Designing an antibody Fv against a cyanobacterial regulator

A protein surface that mixes charged and nonpolar groups poses a chemical problem: a binder must cover the greasy parts without stranding the nearby charges away from water. The target here, a putative transcriptional regulator from Cyanophyceae, presents such a surface on its helices and loops. All structures and outcomes below come from a structural model, so they are plausible but untested by experiment.

Target sequence: MKKMYCRLAVLMAEKDPQLSQRQLAEDTKLGVTTINRLFRNDFSRVDTHTIETLCLYFRCEIGDLFVLRKVE

Starting Fv: VH: EVQLVESGGGLVQPGGSLRLSCAASGFTSSFSYWHWVRQAPGKGLEWVASIITFTGLAYYADSVKGRFTISADTSKNTAYLQMNSLRAEDTAVYYCARSSSISSKGALTYWGQGTLVTVSS VL: DIQMTQSPSSLSASVGDRVTITCRASQSVGRRLAWYQQKPGKAPKLLIYSASRLLSGVPSRFSGSRSGTDFTLTISSLQPEDFATYYCQQYFRFPDTFGQGTKVEIK

The two are predicted to dock like this:
Amino acid sequence: MKKMYCRLAVLMAEKDPQLSQRQLAEDTKLGVTTINRLFRNDFSRVDTHTIETLCLYFRCEIGDLFVLRKVE
Amino acid sequence: EVQLVESGGGLVQPGGSLRLSCAASGFTSSFSYWHWVRQAPGKGLEWVASIITFTGLAYYADSVKGRFTISADTSKNTAYLQMNSLRAEDTAVYYCARSSSISSKGALTYWGQGTLVTVSS
Amino acid sequence: DIQMTQSPSSLSASVGDRVTITCRASQSVGRRLAWYQQKPGKAPKLLIYSASRLLSGVPSRFSGSRSGTDFTLTISSLQPEDFATYYCQQYFRFPDTFGQGTKVEIK
Repeated sequence: MKKMYCRLAVLMAEKDPQLSQRQLAEDTKLGVTTINRLFRNDFSRVDTHTIETLCLYFRCEIGDLFVLRKVE
Repeated sequence: EVQLVESGGGLVQPGGSLRLSCAASGFTSSFSYWHWVRQAPGKGLEWVASIITFTGLAYYADSVKGRFTISADTSKNTAYLQMNSLRAEDTAVYYCARSSSISSKGALTYWGQGTLVTVSS
Repeated sequence: DIQMTQSPSSLSASVGDRVTITCRASQSVGRRLAWYQQKPGKAPKLLIYSASRLLSGVPSRFSGSRSGTDFTLTISSLQPEDFATYYCQQYFRFPDTFGQGTKVEIK
């Protein structure tokens, strides 16, 4: 079975290994709680503003940020 | 039609200041980065600065950090480059550029025609 | 900083020739690589983004490819309007560095 998986942690590490969730929230003007839930893959919905802002910040496509991943 | 027009270039002495402007027309609000790229006479392209318009987050080349400031005024659809403490090595044509909001993601789709800055005694 | 090493620095070619220009990144940039064309006295023009995707309106004789950190711009049959200088640029991480350029001249 495949489920949606957010690659936020990977994108953060690729951009700058020292980039914190707090700094990302400040840089993007997104809520820290929103960032944390995406980072931990503890979410059931994501608004379009959040997706657009993160894709812009990381200069990536939606498919670089969210993928379908097999889970056991 | 999308157009970018730079202005504010000219001759200035070392240590002086200039403010470059880039006015955009035909753009939608979905474009979110402004970029400045320069080219010294007979040389290659050098990225100078970028800004994300709705966060105001800016990035600078090490060669200009602390001396140049990029900014944008969304109400005028215009970006600026404030250049202070100018040096002879800052002599270049300065281009304003923007990416499309589509999947180009920082590739520079739109360019102005450039404005010449000459820093000379 | 990510260095972009472009080769050759110049080449001479005839109309109809196949031309290949290479660009190597000093570290991984994924597919965040663009190719630009610049003619004397003019601003650069974007040709290719994401390593291999042609911008709308760019002739199909232009193509881009990637092998790891090595990127190639190919012009399959050179036309008179293709004599110009070509630059690669990575946009994976600021500073968004350019290659040194490749001048394509008439033989």

Numbering is sequential along each chain. Binder residues are marked VH or VL, and unmarked residues belong to the target. Each round modifies the incumbent, the best design so far, and its substitutions are kept only if they improve on it.

Round 1 makes VH S103K, replacing a serine that rests against Glu61. Predicted binding is essentially unchanged, and the serine stays. The lysine finds no steady partner, and a salt bridge between VL Arg32 and Asp64 disappears. A nearby opposite charge does not guarantee an ion pair.

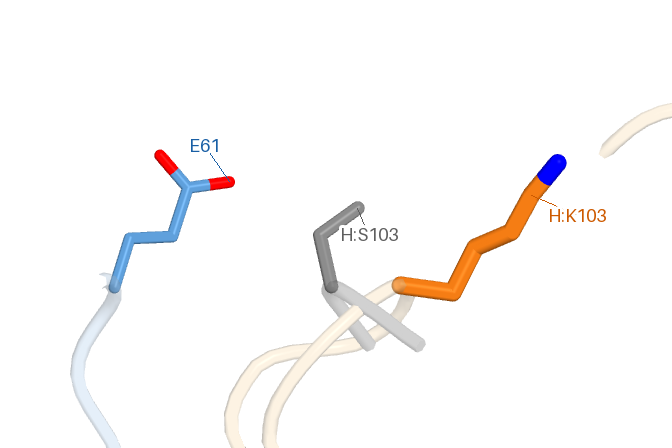
VH S103K beside Glu61, with the old side chain gray, the new one orange and the target blue. Only one of the repeated predictions is pictured each time, with dashes for its possible hydrogen bonds; only those that persist from model to model count as bonds in the text.

Round 2 makes VH T55L. The threonine touches Thr28 and makes a backbone hydrogen bond to Lys29. The variant is predicted to bind better and becomes the incumbent. Leucine lies against Thr28, Lys29 and Thr53, while VH Ile52 now reaches Leu56. Broader nonpolar contact probably outweighs the loss of both the hydrogen bond and the VL Arg32 bridge to Asp64.

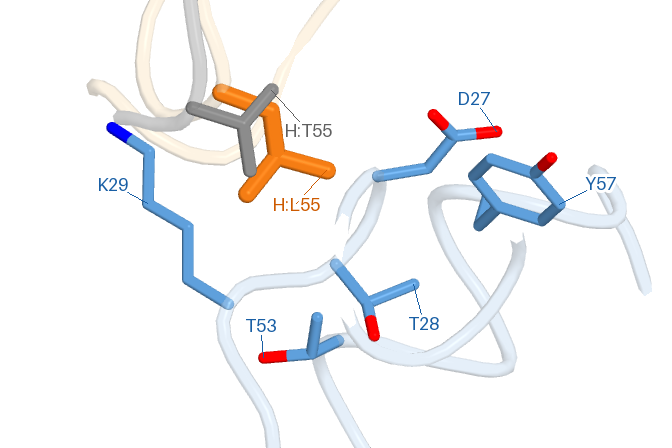
VH T55L among Asp27, Thr28, Lys29, Thr53 and Tyr57.

Round 3 combines VH Y33G + VL F92Y. The tyrosine covers Leu56 and Arg59 and hydrogen bonds to the Leu56 backbone, while the phenylalanine touches Glu14. The calculation disfavors the pair. VL Tyr92 adds a hydrogen bond to Glu14, but glycine holds nothing, so removing the VH ring is the likelier cause.

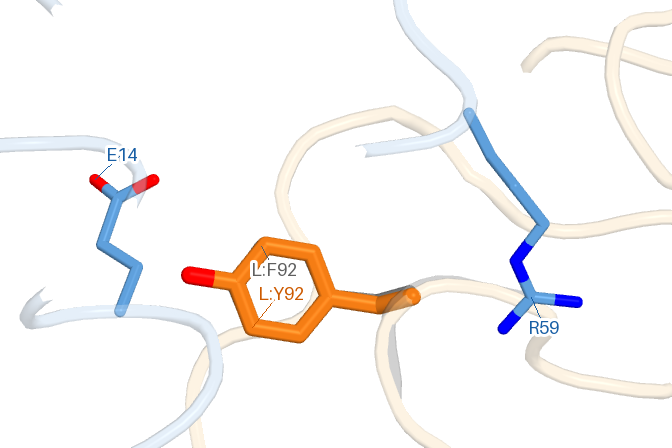
VL F92Y with Glu14 and Arg59.

Round 4 tries VH K105L + VL R32D. The lysine lies against Glu61, and the arginine touches Cys60 and hydrogen bonds to the Arg59 backbone. By the model, this variant is more likely to bind, and both substitutions are kept. The aspartate forms a salt bridge with Lys15, while the leucine only grazes Glu61. VL Phe92 and VL Arg93 also settle against Lys15, and VL Arg53 pairs with Glu61. Better charge matching around Lys15 is a plausible reason, although neither substitution is tested alone.

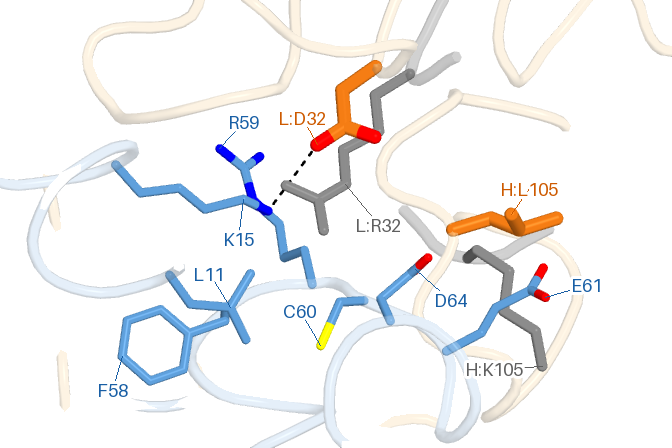
VH K105L + VL R32D near Lys15, Arg59, Cys60 and Glu61.

Round 5 makes VL F94S + VL D96L. Both original residues meet Arg59, the ring by packing and the acid through a salt bridge. Predicted binding is far worse, and the model cannot place the Fv reliably. Arg59 presumably needs its aromatic cover, its countercharge or both.

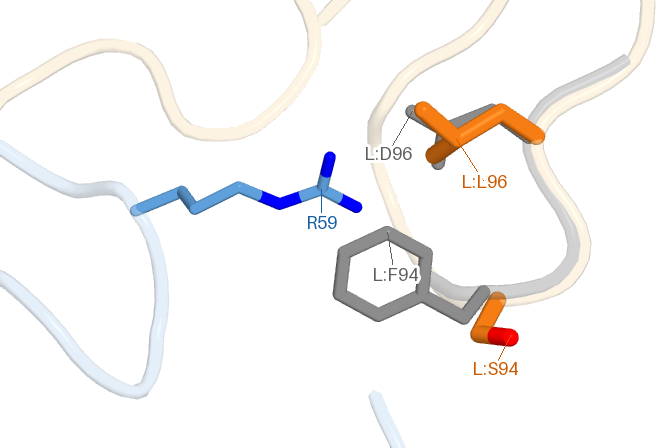
VL F94S + VL D96L near Arg59, with the variant laid onto the incumbent's pose.

Round 6 introduces VH S104D + VH G106D. The serine shares a main-chain hydrogen bond with Cys60, and the glycine brushes Arg59. The variant is predicted to bind worse. VH Asp104 only skims Leu56, and VH Asp106 sits near Glu61, which loses its bridge to VL Arg53. VH Tyr33 and VH Ile52 also stop packing against Leu56. Repulsion between the acids may displace the binder.

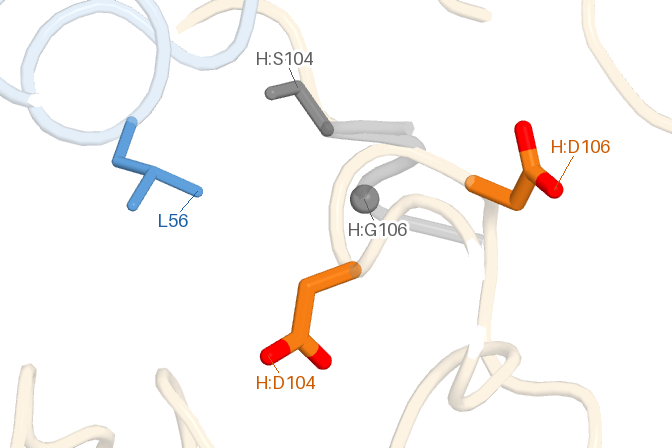
VH S104D + VH G106D near Leu56, with the incumbent laid onto the new pose.

Round 7 makes VL R93K + VL D96N, changing an arginine that rests on Lys15 and the aspartate paired with Arg59. The calculation strongly disfavors the result and yields no dependable arrangement. Both changes look conservative, but asparagine lacks the charge for a salt bridge, and lysine offers fewer hydrogen bond donors than arginine. Either could matter.

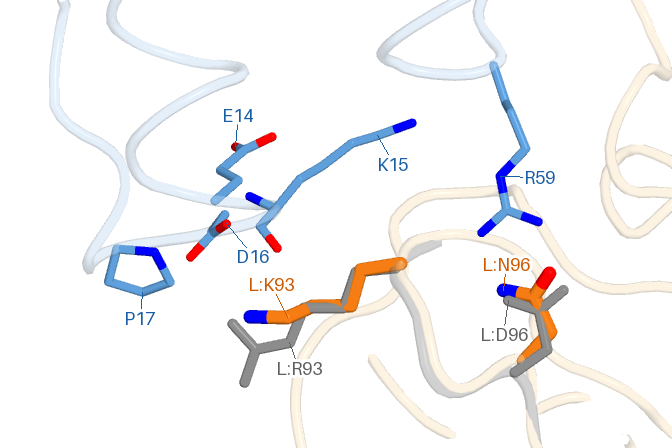
VL R93K + VL D96N on the incumbent's pose, near Glu14, Lys15, Pro17 and Arg59.

Round 8 tests VH S103L, where the serine now only brushes Cys60 and Glu61. The model sees little difference, and the incumbent stands. Leucine merely grazes Glu61, suggesting that this position is peripheral.

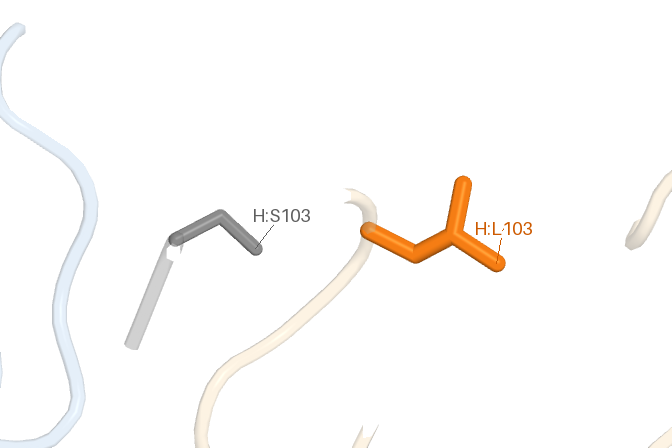
VH S103L, with the incumbent laid onto the new pose.

Round 9 pairs VH Y59L + VL R93E. The tyrosine has slight contact with Tyr57, and the arginine lies against Lys15. By the model, binding is much less likely, with no trustworthy complex to inspect. Placing an acid near Glu14 and Asp16 is a reasonable suspect, though the VH change may contribute.

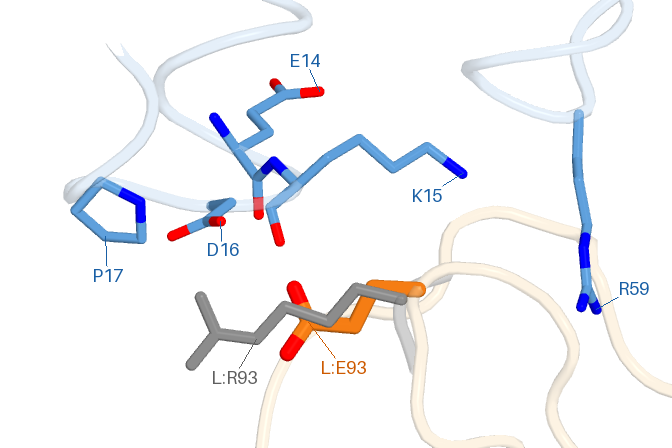
VL R93E near Glu14, Lys15, Asp16 and Pro17.

Round 10 makes VH F31K + VH L57V. The phenylalanine touches Leu56, and the leucine touches Asp27 and Tyr57. The calculation favors the variant, which becomes the incumbent. Lysine skims His49, Glu52 and Leu56, and valine retains the Asp27 contact. VL Arg93 gains contact with Pro17, while VL Arg53 loses its bridge to Glu61. These contacts do not readily explain the gain.

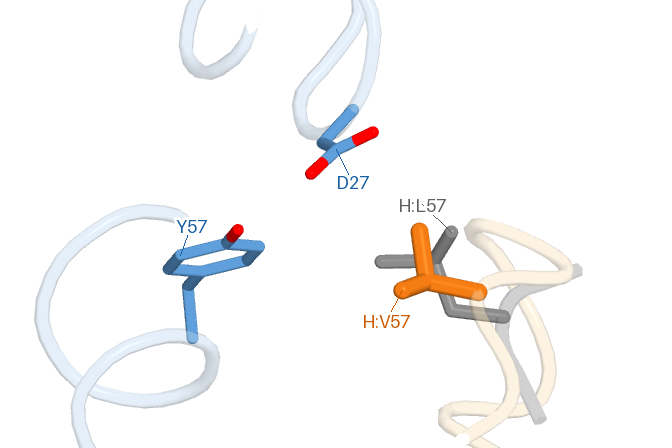
VH L57V with Asp27 and Tyr57.

Round 11 tries VL F92M + VL D96G, replacing the ring against Glu14 and Lys15 and the acid paired with Arg59. The variant is predicted to bind far worse. Methionine scarcely reaches Arg59, and glycine has no stable contact. VL Asp32 loses its bridge to Lys15, and VL Arg93 its hydrogen bond to the Glu14 backbone. Despite new VH contacts at His49 and Glu52, the VL side appears to loosen, perhaps because Arg59 is no longer anchored.

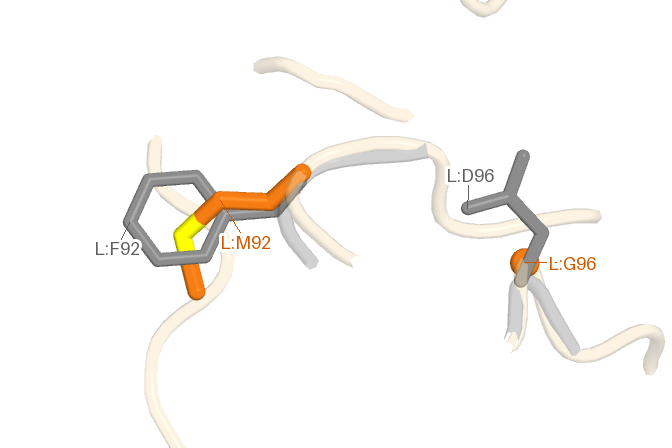
VL F92M + VL D96G, with the incumbent laid onto the new pose.

Round 12 makes VL D32E + VL Y91M. The aspartate pairs with Lys15, and the tyrosine makes a backbone hydrogen bond to Arg59. The calculation is indifferent, so neither is kept. Both interactions survive, although the glutamate comes close to the like-charged Asp64. Apparently either acid can serve Lys15, and the backbone bond does not require a tyrosine ring.

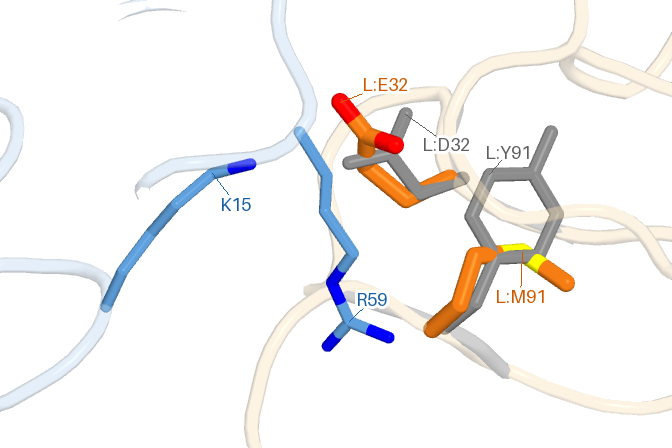
VL D32E + VL Y91M with Lys15 and Arg59.

Round 13 reverses charges with VH K31E + VL D32R. The lysine lightly touches His49, Glu52 and Leu56, and the aspartate bridges to Lys15. Predicted binding worsens. Glutamate only brushes Leu56, while arginine trades the salt bridge for hydrogen bonding to the Phe58 and Arg59 backbone. Some packing at Thr53, Lys15 and Pro17 is lost too. This agrees with round 4 in suggesting that Lys15 prefers an acid opposite it.

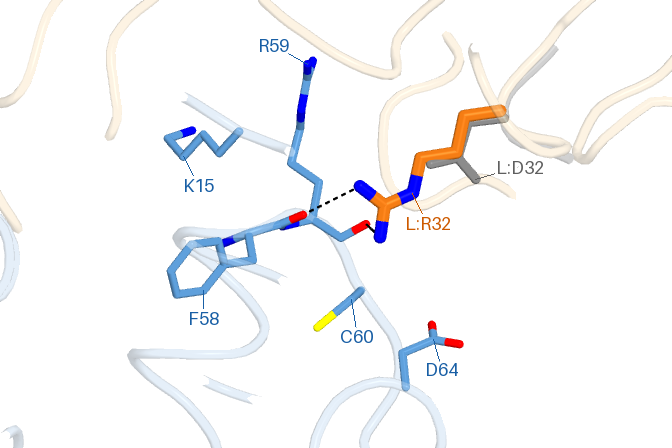
VL D32R near Lys15, Phe58, Arg59 and Asp64.

Round 14 combines VH Y59M + VL D96E, altering the tyrosine that grazes Tyr57 and the partner of Arg59. The model finds the variant less likely to bind. Methionine makes no lasting contact, but glutamate preserves the salt bridge. The penalty is milder than in rounds that remove this charge, which suggests that charge matters most. The remaining cost could come from the longer acid or the missing tyrosine.

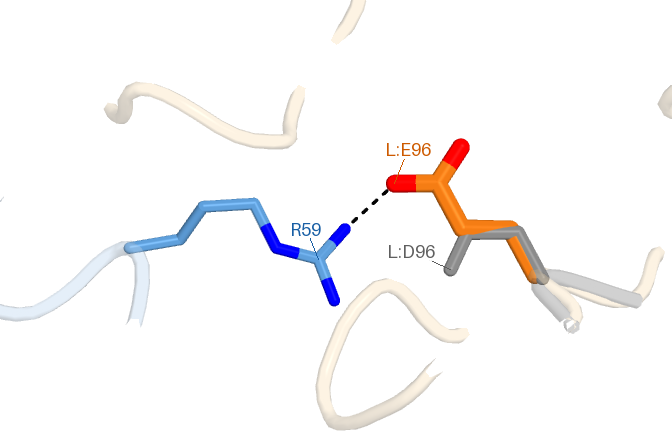
VL D96E with Arg59.

Round 15 makes VH F54Q + VL F92N. The VH ring covers Thr53 and Leu56, and the VL ring covers Glu14 and Lys15. The pair is strongly disfavored by the calculation. VH Gln54 makes a backbone hydrogen bond to Lys29, VL Asn92 hardly touches Arg59, and VL Arg93 leaves Pro17. The polar amides probably cannot replace the surface that the rings bury, though each one's share is unknown.

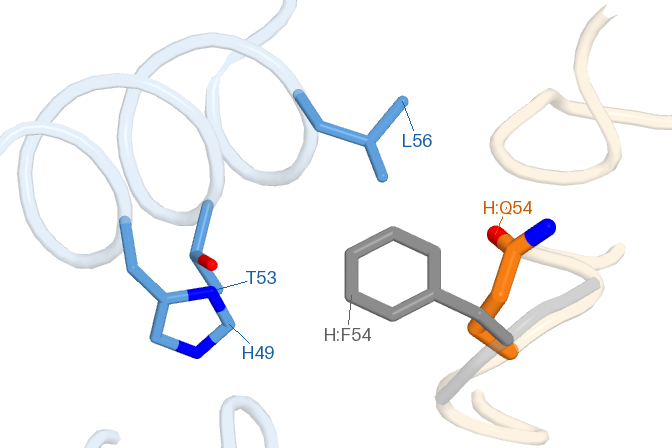
VH F54Q with His49, Thr53 and Leu56.

Round 16 tests VH S32F at a serine in glancing contact with Leu56. Predicted binding holds level, and the serine is retained. VL Arg53 regains its bridge to Glu61, but the ring still only brushes Leu56, so its bulk seems to go unused.

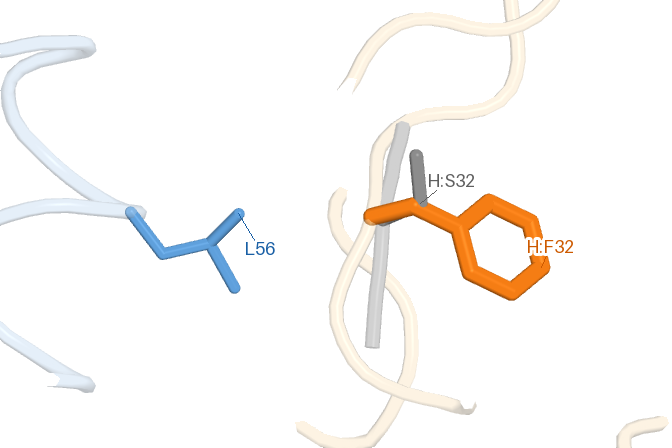
VH S32F beside Leu56.

Round 17 tries VL F92E + VL F94W. The first ring lies against Glu14 and Lys15, the second against Arg59. By the model, the variant is about as likely to bind, and the incumbent remains. Tryptophan keeps Arg59 covered, while glutamate bridges to Lys15 but approaches Glu14. Attraction and repulsion may cancel.

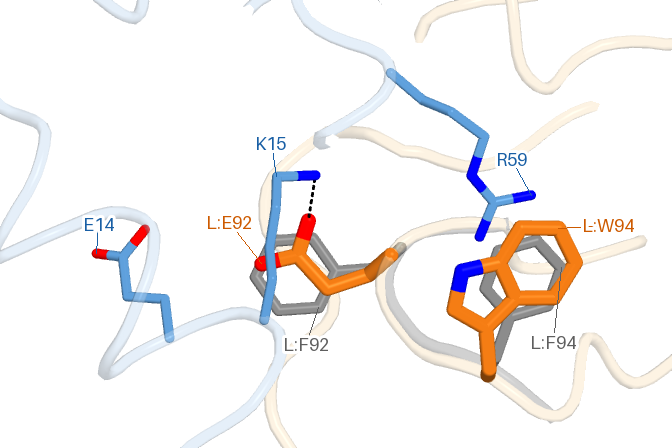
VL F92E + VL F94W with Glu14, Lys15 and Arg59.

Round 18 makes VH L55Y, enlarging the leucine that sits against Thr28 and Thr53. The variant is predicted to bind far worse, and its placement is uncertain. Since leucine improves on threonine here, the likely explanation is a space that suits a medium aliphatic side chain but cannot accept a long, rigid phenol.

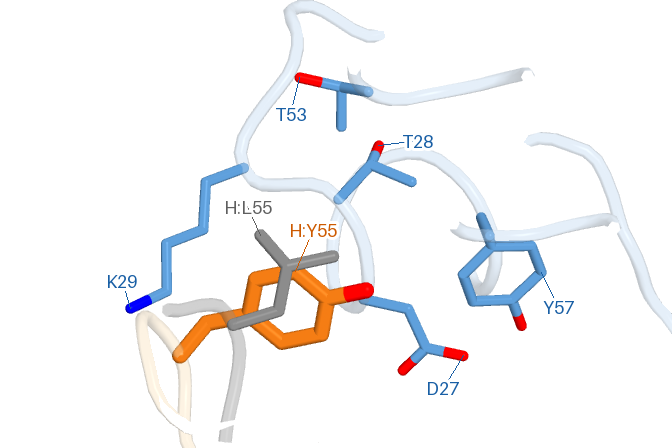
VH L55Y on the incumbent's pose, near Thr28, Lys29, Thr53 and Tyr57.

The best design overall is the incumbent from round 10, carrying VH F31K + T55L + L57V + K105L and VL R32D. It is predicted to bind far better than the start, with a confidently modelled interface.

Final Fv: VH: EVQLVESGGGLVQPGGSLRLSCAASGFTSSKSYWHWVRQAPGKGLEWVASIITFLGVAYYADSVKGRFTISADTSKNTAYLQMNSLRAEDTAVYYCARSSSISSLGALTYWGQGTLVTVSS VL: DIQMTQSPSSLSASVGDRVTITCRASQSVGRDLAWYQQKPGKAPKLLIYSASRLLSGVPSRFSGSRSGTDFTLTISSLQPEDFATYYCQQYFRFPDTFGQGTKVEIK

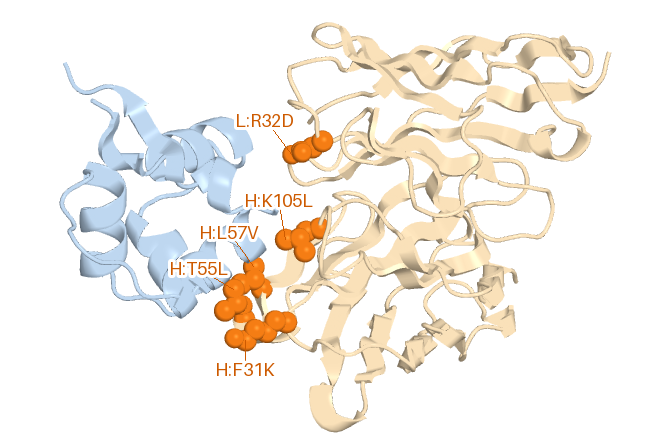
The final complex, with the target pale blue, the binder pale orange and the side chains that differ from the start as orange spheres.

The predictions favor a binder that surrounds Arg59, with an aspartate at VL 96, aromatic rings at VL 94 and VH 33, and a backbone hydrogen bond at VL 91. VH Leu105 also lies against this arginine in the final complex. Across Thr28, Thr53, Leu56 and Tyr57, they favor nonpolar cover from VH Tyr33, VH Ile52, VH Phe54 and VH Leu55, the last being the only gain traced to a single substitution. Around Glu14, Lys15 and Pro17, they favor an acid at VL 32, an arginine at VL 93, and a side chain at VL 92 that stays against Lys15.

The changes to avoid, mostly inferred from paired substitutions, are neutralizing VL 96, reversing the charge at VL 32 or VL 93, removing the rings at VH 33 or VH 54, placing acids near Glu61, and putting tyrosine at VH 55. Larger side chains at the peripheral positions VH 32 and VH 103 bring no predicted benefit.